# Mutations in a minibinder against an Anaerovibrio DUF1566 domain-containing protein

Target sequence: MINLYCNNPTAGKKDGTAISQDNTQTAPLAVTLKLQEQKAVKCAIRTDTGYKTVDGVNISFAYYDGAEYQTTGGNIGNWYVCMDNNYSTAEDALSKGKWGHSADITADVTDTNVILWVKYDATNETTPINDTSTAVCLKTTVEAV

Starting binder sequence: NPRRRTLELFIPPRLYPLKHITPEEAERRGITRAEADREEAETLAEMIAESAKNPAPSITRYQ

In silico complex, binder last:
């Protein structure tokens, strides 16, 4: 009904690769970065054809404690999201983005891409951190059209 | 309302931090750039393998 897409999606199109929602991770949202740097990745949200959102979309991060997702914990404070503003590159998004731990899309999301950016901030990390407990969390209501 | 479905979708990203051996560290350790690059690649491979062992689940919750 609704998905997150990666692989350089284009605003207003239906391109990009659906991020895997199964545990096989065949198309993960991968963030590869050097220690003490930040890395942003371009993403899109869109519905399947024949659906739309109502009452907007909230994007945030959650921590898996081994049993369920929580709104606090782990390393979620190093993950950020911002809405696109025609950034031409990830470096442009990093320097100009209004980064936060959540974002809201107030307009209806339909079956064409709405661009957003996700980043990890390793600025204060001196050793590799294997964060396997954080997820992007999308909250919405979807309606058939 | 059967036409509307409220949901939460949890999608774990994959974080791959790269170890960087600086030129200063390589000189101090007496290793070549090629040796440092190989160590960086081995560390990345270890992180990818460790990340695959216990991934947080991808979940859709319906209300």
């Amino acid at each position: 009904m609704i998905n997150l897409y990666c692989n350089n999606p284009t605003a207003g199109k239906k391109d990009g690769t659906a991020i895997s929602q199964d545990n096989t991770q065949t198309a993960p949202l991968a963030v590869t970065l050097k220690l003490q740097e930040q890395k942003a990745v371009k993403c899109a949200i869109r519905t399947d054809t024949g659906y739309k959102t109502v009452d907007g979309v909230n994007i945030s991060f959650a921590y898996y404690d081994g049993a369920e997702y929580q709104t606090t914990g782990g390393n979620i404070g190093n993950w950020y999201v911002c809405m696109d503003n025609n950034y031409s590159t990830a470096e442009d998004a990093l320097s100009k983005g209004k980064w936060g731990h959540s974002a809201d899309i107030t307009a209806d999301v339909t079956d064409t891409n709405v661009i957003l950016w996700v980043k990890y901030d390793a600025t204060n990390e001196t050793t590799p951190i294997n964060d396997t407990s954080t997820a992007v969390c999308l909250k919405t209501t979807v309606e058939a059209v | 309302n059967p036409r509307r479905r409220t949901l939460e979708l949890f999608i774990p990203p994959r974080l791959y931090p790269l170890k960087h051996i600086t030129p200063e560290e390589a000189e101090r350790r007496g290793i070549t750039r090629a040796e440092a690059d190989r160590e960086e690649a081995e560390t990345l491979a270890e992180m990818i393998a460790e990340s695959a062992k216990n991934p947080a689940p991808s979940i859709t919750r319906y209300q």

Binding was never measured, and every structure and outcome described here is a computed prediction.

## Candidate 1: arginine 4 to tryptophan, arginine 5 to tryptophan, threonine 6 to glutamine, glutamate 8 to leucine

These binder mutations gave a large predicted loss against the starting design, which remained the baseline. No reliable complex was modelled. Binder Arg4 and Glu8 had formed salt bridges with target Glu143 and Lys139, and Thr6 had hydrogen-bonded to target Thr141. Replacing several charged side chains with hydrophobic ones may have been too disruptive.

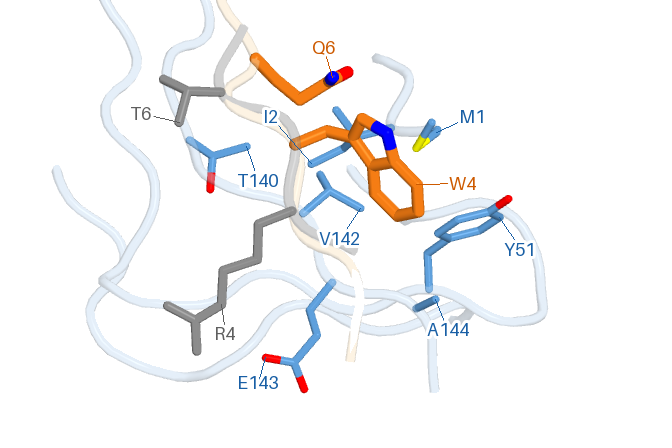
Arginine 4 to tryptophan and threonine 6 to glutamine near target Val142 and Glu143, with old side chains gray, new ones orange and target residues blue. The close-ups each come from a single predicted structure, whose polar contacts are dashed; the discussion ignores those that don't recur across predictions.

## Candidate 2: phenylalanine 10 to lysine, proline 12 to alanine, proline 57 to leucine

The predicted loss was large, and the binder's placement was uncertain. Its Phe10 had rested against target Ala62, Tyr69 and Cys137, a largely nonpolar patch that probably suited lysine poorly. The prolines had touched target Ala135, Tyr64 and Tyr69.

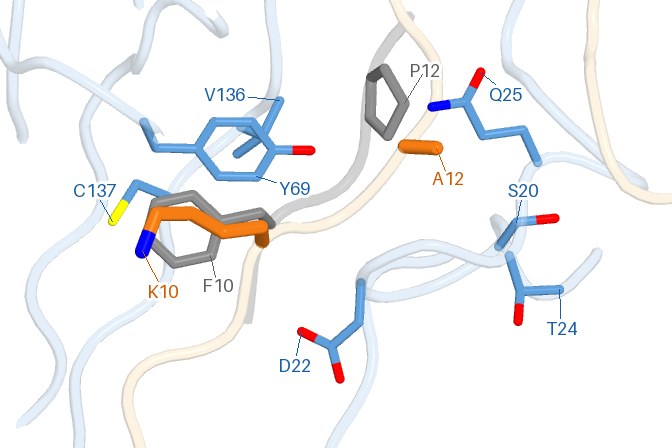
Phenylalanine 10 to lysine and proline 12 to alanine near target Tyr69 and Cys137.

## Candidate 3: leucine 7 to glutamate, isoleucine 11 to threonine, isoleucine 59 to valine, arginine 61 to glutamate

A large predicted loss followed, again without a dependable complex. In the binder's first strand, Leu7 had contacted target Ile2 and Thr140, while Ile11 had met target Leu4 and Ile19. Polar replacements plausibly weakened this hydrophobic packing.

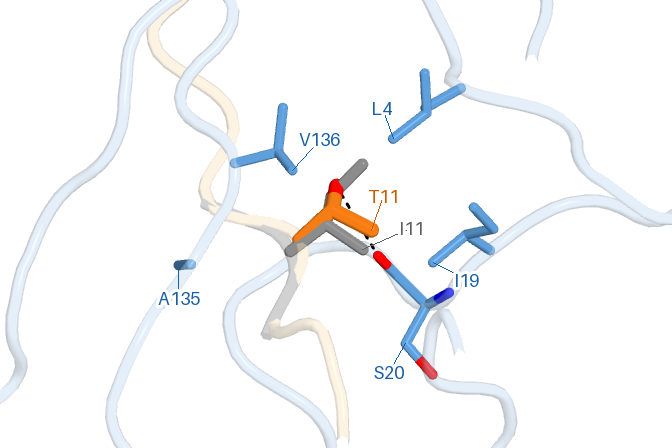
Isoleucine 11 to threonine beside target Leu4 and Ile19.

## Candidate 4: arginine 5 to threonine, phenylalanine 10 to leucine, proline 12 to leucine

This set also produced a large predicted loss and no trustworthy binding geometry. Leucine kept binder position 10 hydrophobic but removed the ring beside target Tyr69. Shape may have mattered there, although the other mutations could equally have been responsible.

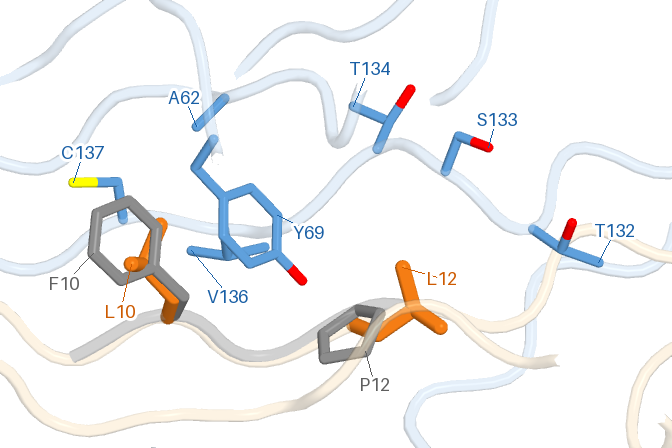
Phenylalanine 10 to leucine and proline 12 to leucine near target Ala62, Tyr69 and Cys137.

## Candidate 5: arginine 5 to valine, leucine 7 to phenylalanine, proline 13 to isoleucine, proline 17 to asparagine

The combination delivered a large predicted gain and became the baseline. Binder Ile13 kept proline's contacts with target Leu29, Trp79 and Ala135, added Phe61 and Val136, and formed a backbone hydrogen bond with Thr134. Binder Asn17 likewise paired with the backbone of target Ile129 and hydrogen-bonded to Leu35 and Glu125.

Proline lacks an amide hydrogen, so replacing both prolines probably improved strand pairing. Binder Phe7 also reached target Met1 and Val142, leaving individual contributions unresolved.

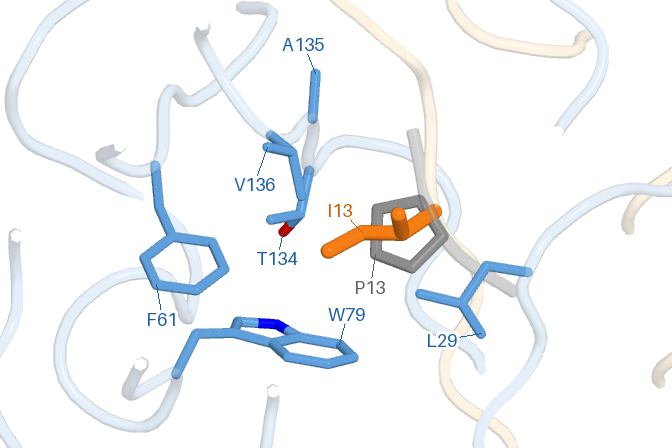
Proline 13 to isoleucine among target Leu29, Phe61 and Trp79.

## Candidate 6: arginine 4 to leucine, phenylalanine 7 to serine, tyrosine 16 to phenylalanine

The prediction was essentially unchanged, and candidate 5 stayed the baseline. Binder Leu4 gave up the salt bridge to target Glu143, and Ser7 retained only its backbone bond to target Thr140. Binder Phe16 preserved tyrosine's contacts with target Ala30, Thr32 and Asn130. The salt bridge, position 7 ring and tyrosine hydroxyl all appeared dispensable.

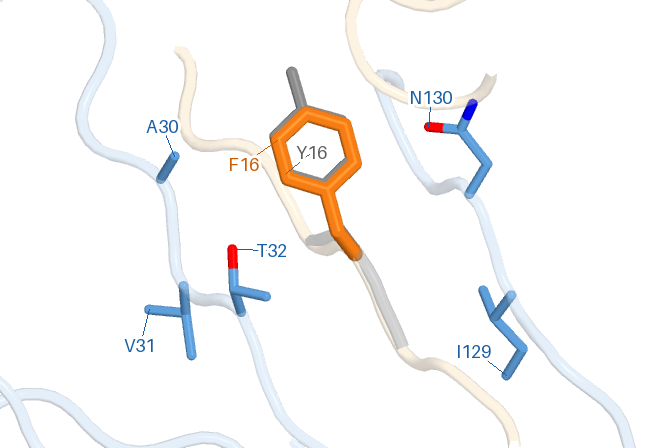
Tyrosine 16 to phenylalanine beside target Ala30, Thr32 and Asn130.

## Candidate 7: phenylalanine 10 to tryptophan, isoleucine 11 to valine, proline 57 to tyrosine, arginine 61 to isoleucine

These mutations brought a large predicted loss. Binder Trp10 exchanged target Ala62 for Ala135, and the shorter Val11 no longer reached target Leu138. Binder Tyr57 found new hydrogen bonds, but its neighbors lost packing against target Tyr64, Gln21 and Tyr69, suggesting an unfavorable loop rearrangement.

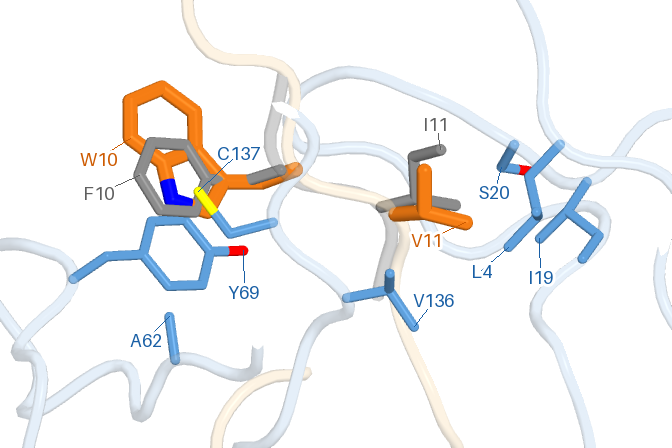
Isoleucine 11 to valine and phenylalanine 10 to tryptophan near target Leu4, Ile19 and Tyr69.

## Candidate 8: glutamate 8 to arginine, leucine 15 to phenylalanine, tyrosine 16 to phenylalanine

The outcome was a large predicted loss. Binder Arg8 replaced a salt bridge with a like charge beside target Lys139. Binder Phe15 added contacts with target Val31, Leu33 and Trp79, while Phe16 lost target Ala30 and Thr32. Because Phe16 had been tolerated earlier, repulsion at position 8 or crowding at 15 seemed likelier causes.

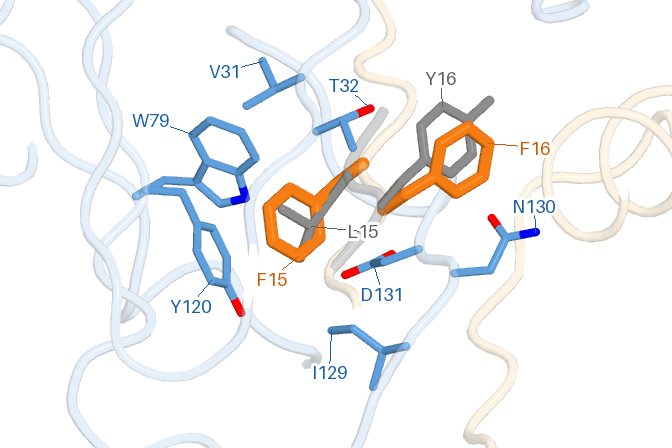
Leucine 15 to phenylalanine and tyrosine 16 to phenylalanine near target Trp79, Tyr120 and Asn130.

## Candidate 9: phenylalanine 7 to leucine, serine 58 to glutamine, arginine 61 to lysine

Neither a predicted gain nor a loss emerged, so the baseline stood. Binder Leu7 lost target Met1, Ile2 and Val142 but kept its backbone bond to Thr140. Binder Gln58 dropped serine's hydrogen bond to target Gln21, and Lys61 made no persistent contact. These side chains apparently contributed little.

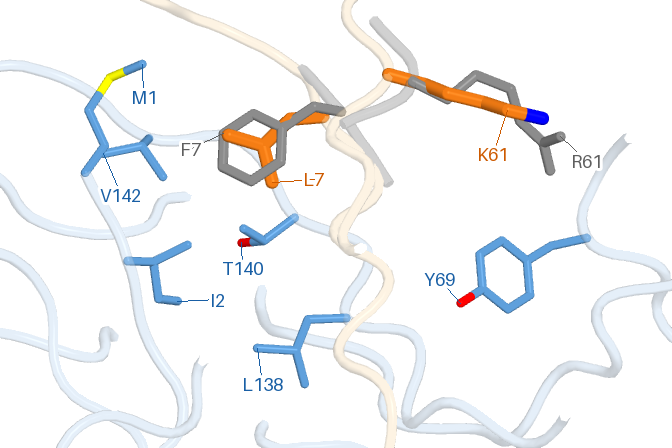
Phenylalanine 7 to leucine and arginine 61 to lysine, with target Ile2, Tyr69 and Thr140.

## Candidate 10: leucine 9 to phenylalanine, tyrosine 16 to methionine, serine 58 to tryptophan

This candidate showed a predicted loss. Binder Phe9 lost target Ile2, and Met16 lost target Ala30 and Thr32, although both kept their backbone pairing. Binder Trp58 traded a hydrogen bond for packing along target Ile19, Ser20 and Gln21, which apparently did not compensate.

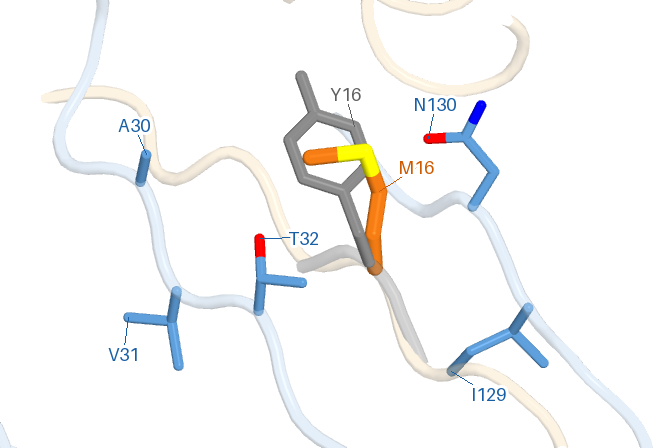
Tyrosine 16 to methionine near target Ala30, Thr32 and Asn130.

## Candidate 11: arginine 4 to glutamine, threonine 6 to arginine, asparagine 17 to methionine

A predicted gain made this the new baseline. Binder Met17 surrendered asparagine's hydrogen bonds to target Leu35 and Glu125 but kept the Ile129 backbone bond and extended its packing to Tyr120 and Ala122. A flexible nonpolar chain plausibly suited that mostly hydrophobic site, though its effect was not isolated. Binder Gln4 hydrogen-bonded to target Glu143, while Arg6 only grazed the target.

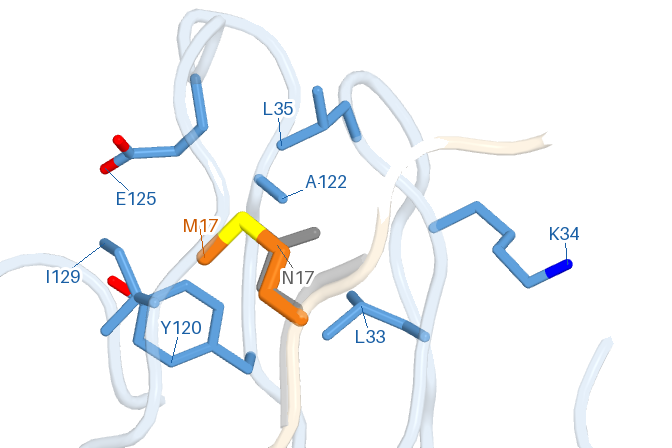
Asparagine 17 to methionine among target Leu33, Leu35, Tyr120 and Ala122.

## Candidate 12: arginine 6 to threonine, isoleucine 13 to proline, methionine 17 to asparagine

These reversions caused a large predicted loss, with no reliably placed binder. Its Thr6 and Asn17 had both been compatible with the interface in candidate 5, which pointed to Pro13. Proline could not donate a backbone hydrogen bond to target Thr134 and probably filled the site beside Phe61 and Trp79 less well.

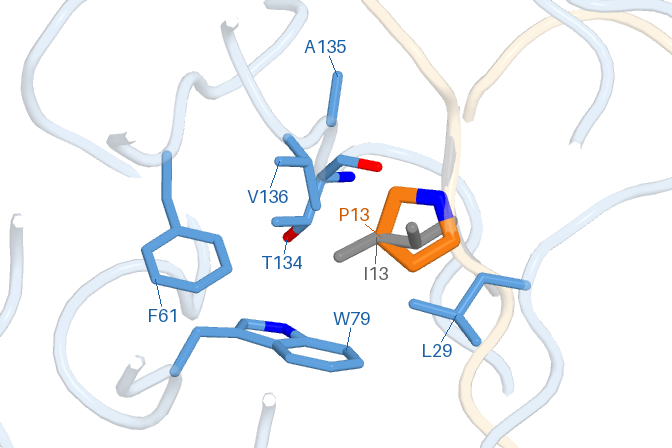
Isoleucine 13 to proline near target Phe61, Trp79 and Thr134.

## Candidate 13: phenylalanine 10 to valine, arginine 14 to glutamate, leucine 15 to isoleucine

Against candidate 11, the predicted loss was large. Binder Val10 touched only target Tyr69, and Glu14 lost the hydrogen bond to target Gln25 and packing on Ala30. Binder Ile15 shifted from target Ile129 toward Val31 and Leu33. Any of these changes in the strand's middle could have contributed.

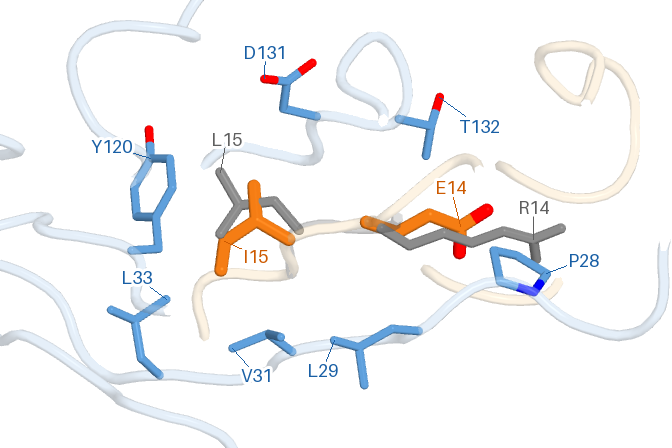
Arginine 14 to glutamate and leucine 15 to isoleucine near target Pro28, Val31 and Tyr120.

## Candidate 14: phenylalanine 10 to tyrosine, isoleucine 11 to tyrosine, methionine 17 to phenylalanine

The aromatic substitutions led to a predicted loss. Both binder tyrosines gained hydrogen bonds, Tyr10 with target Asp22 and Tyr11 with target Ile2 and Gln21. However, binder Phe17 lost packing against target Tyr120 and Ile129, and binder Phe7 and Leu9 also shed contacts. The added bulk may have unseated parts of the strand.

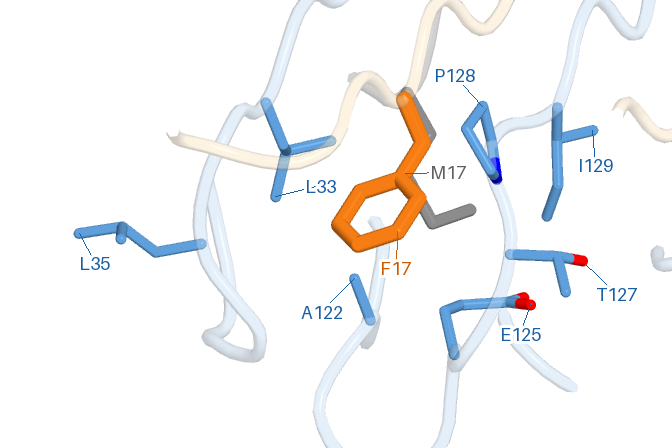
Methionine 17 to phenylalanine near target Leu33, Leu35 and Ala122.

## Candidate 15: glutamine 4 to isoleucine, arginine 14 to glutamine, lysine 19 to methionine

Here too there was a predicted loss. Binder Ile4 scarcely engaged the target, while Met19 added target Pro128. Binder Gln14 preserved arginine's packing but not its hydrogen bond to target Gln25, and binder Ala56 also lost its bond to that residue. As leucine had been tolerated at position 4, losing Arg14 was the more plausible cause.

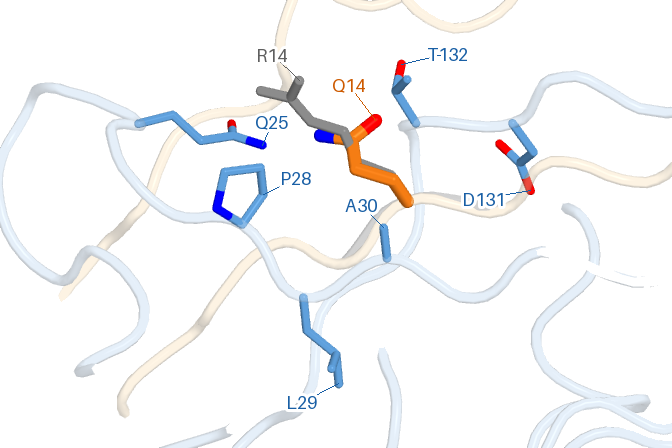
Arginine 14 to glutamine near target Gln25, Pro28 and Ala30.

## Candidate 16: valine 5 to methionine, methionine 17 to valine, lysine 19 to arginine

Predicted binding held about level, leaving candidate 11 as the baseline. Binder Val17 lost target Ala122 and Glu125 but retained Leu33, Leu35, Tyr120 and Ile129, suggesting that a smaller aliphatic residue sufficed. Binder Met5 added packing on target Met1 and Val142, and Arg19 kept lysine's contact with target Leu35.

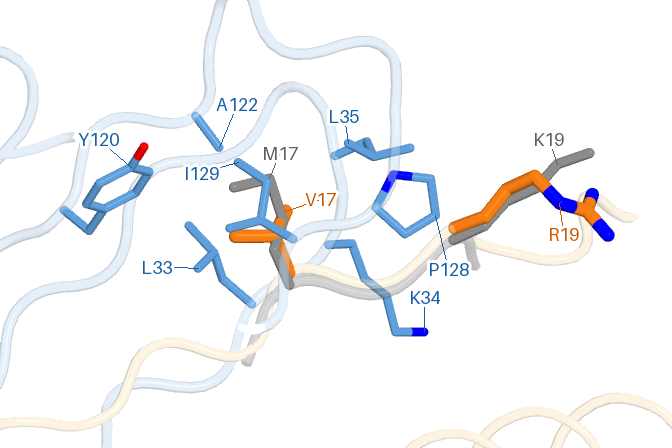
Methionine 17 to valine and lysine 19 to arginine near target Leu35 and Tyr120.

## Candidate 17: proline 12 to phenylalanine, leucine 15 to phenylalanine, leucine 44 to histidine

A large predicted loss resulted, and the binder shifted on the target. Its Phe15 gained target Val31 and Leu33 but lost Ile129, again consistent with a poorly fitting ring. Binder Phe12 added a backbone bond to target Leu29, while His44, in the second helix, abandoned leucine's contact with target Thr32.

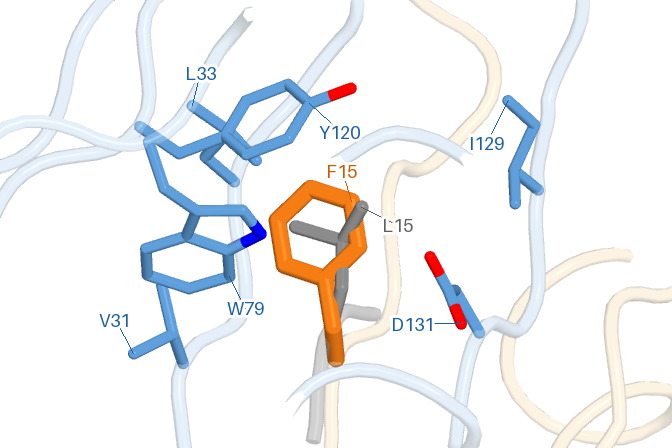
Leucine 15 to phenylalanine among target Val31, Trp79 and Tyr120.

## Candidate 18: valine 5 to isoleucine, glutamate 8 to serine, isoleucine 13 to valine

No clear predicted change appeared, and the baseline was retained. Binder Ile5 added target Met1, and Ser8 gave up the salt bridge with target Lys139 at little apparent cost. Binder Val13 lost target Phe61, Ala135 and Val136 but kept Leu29, Trp79 and the Thr134 backbone bond. Strand pairing thus seemed more important there than filling the whole site.

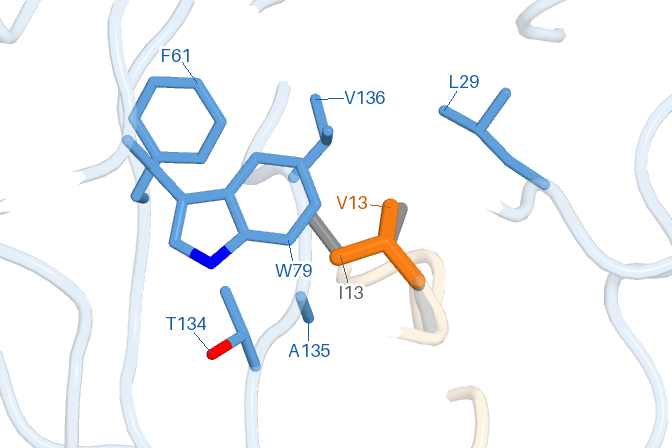
Isoleucine 13 to valine near target Leu29, Trp79 and Thr134.

## Candidate 19: arginine 6 to histidine, leucine 15 to glycine, alanine 56 to valine, proline 57 to isoleucine

The mutations yielded a predicted loss. Binder Gly15 kept its backbone bond to target Asp131 but had no side chain to meet Trp79, Tyr120 or Ile129. Binder Val56 and Ile57 lost the loop's hydrogen bonds to target Gln25, Thr132 and Tyr69. Together these changes probably outweighed a new bond from binder His6 to target Thr141.

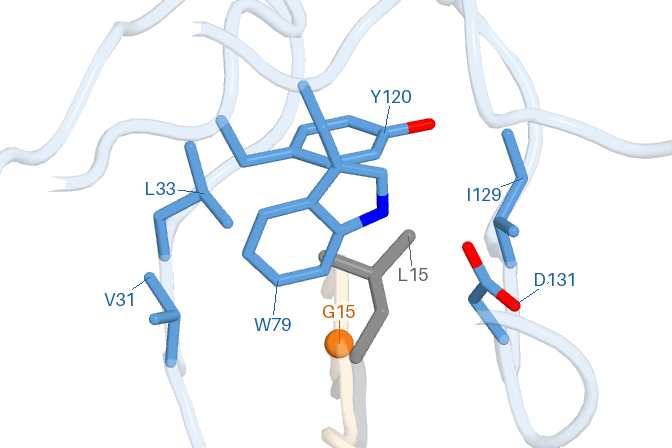
Leucine 15 to glycine near target Trp79, Tyr120 and Ile129.

## Final design and target preferences

Candidate 11 was the best design, carrying its own mutations and those inherited from candidate 5. It showed a large predicted gain over the start and a confidently modelled interface.

Final binder sequence: NPRQVRFELFIPIRLYMLKHITPEEAERRGITRAEADREEAETLAEMIAESAKNPAPSITRYQ

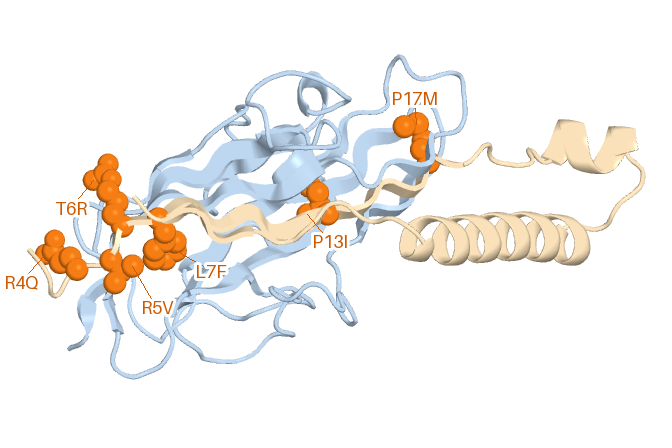
The final complex, with the target pale blue, the binder pale orange and side chains that differ from the start as orange spheres.

The predictions favored a long binder strand, spanning positions 5 to 18, hydrogen-bonded to the target's strands. Within it they favored a branched aliphatic residue at 13, against target Leu29 and Trp79, and methionine or valine at 17, against target Leu33, Leu35 and Tyr120. Proline was best avoided at both, especially 13.

Every replacement of binder Phe10, Ile11, Arg14 or Leu15 accompanied a predicted loss, though always alongside other mutations. The favored pattern was therefore phenylalanine against target Tyr69, isoleucine against Ile19, arginine reaching Gln25 and leucine beside Tyr120. Retaining binder Leu9, Pro12, Ala56, Pro57 and an aromatic ring at 16 was similarly supported.

Binder positions 4 to 8 were more permissive, and neither starting salt bridge appeared essential. The predictions disfavored combinations that placed positive charge beside target Lys139, polar residues on the central hydrophobic patches, or extra bulk in the middle of the strand.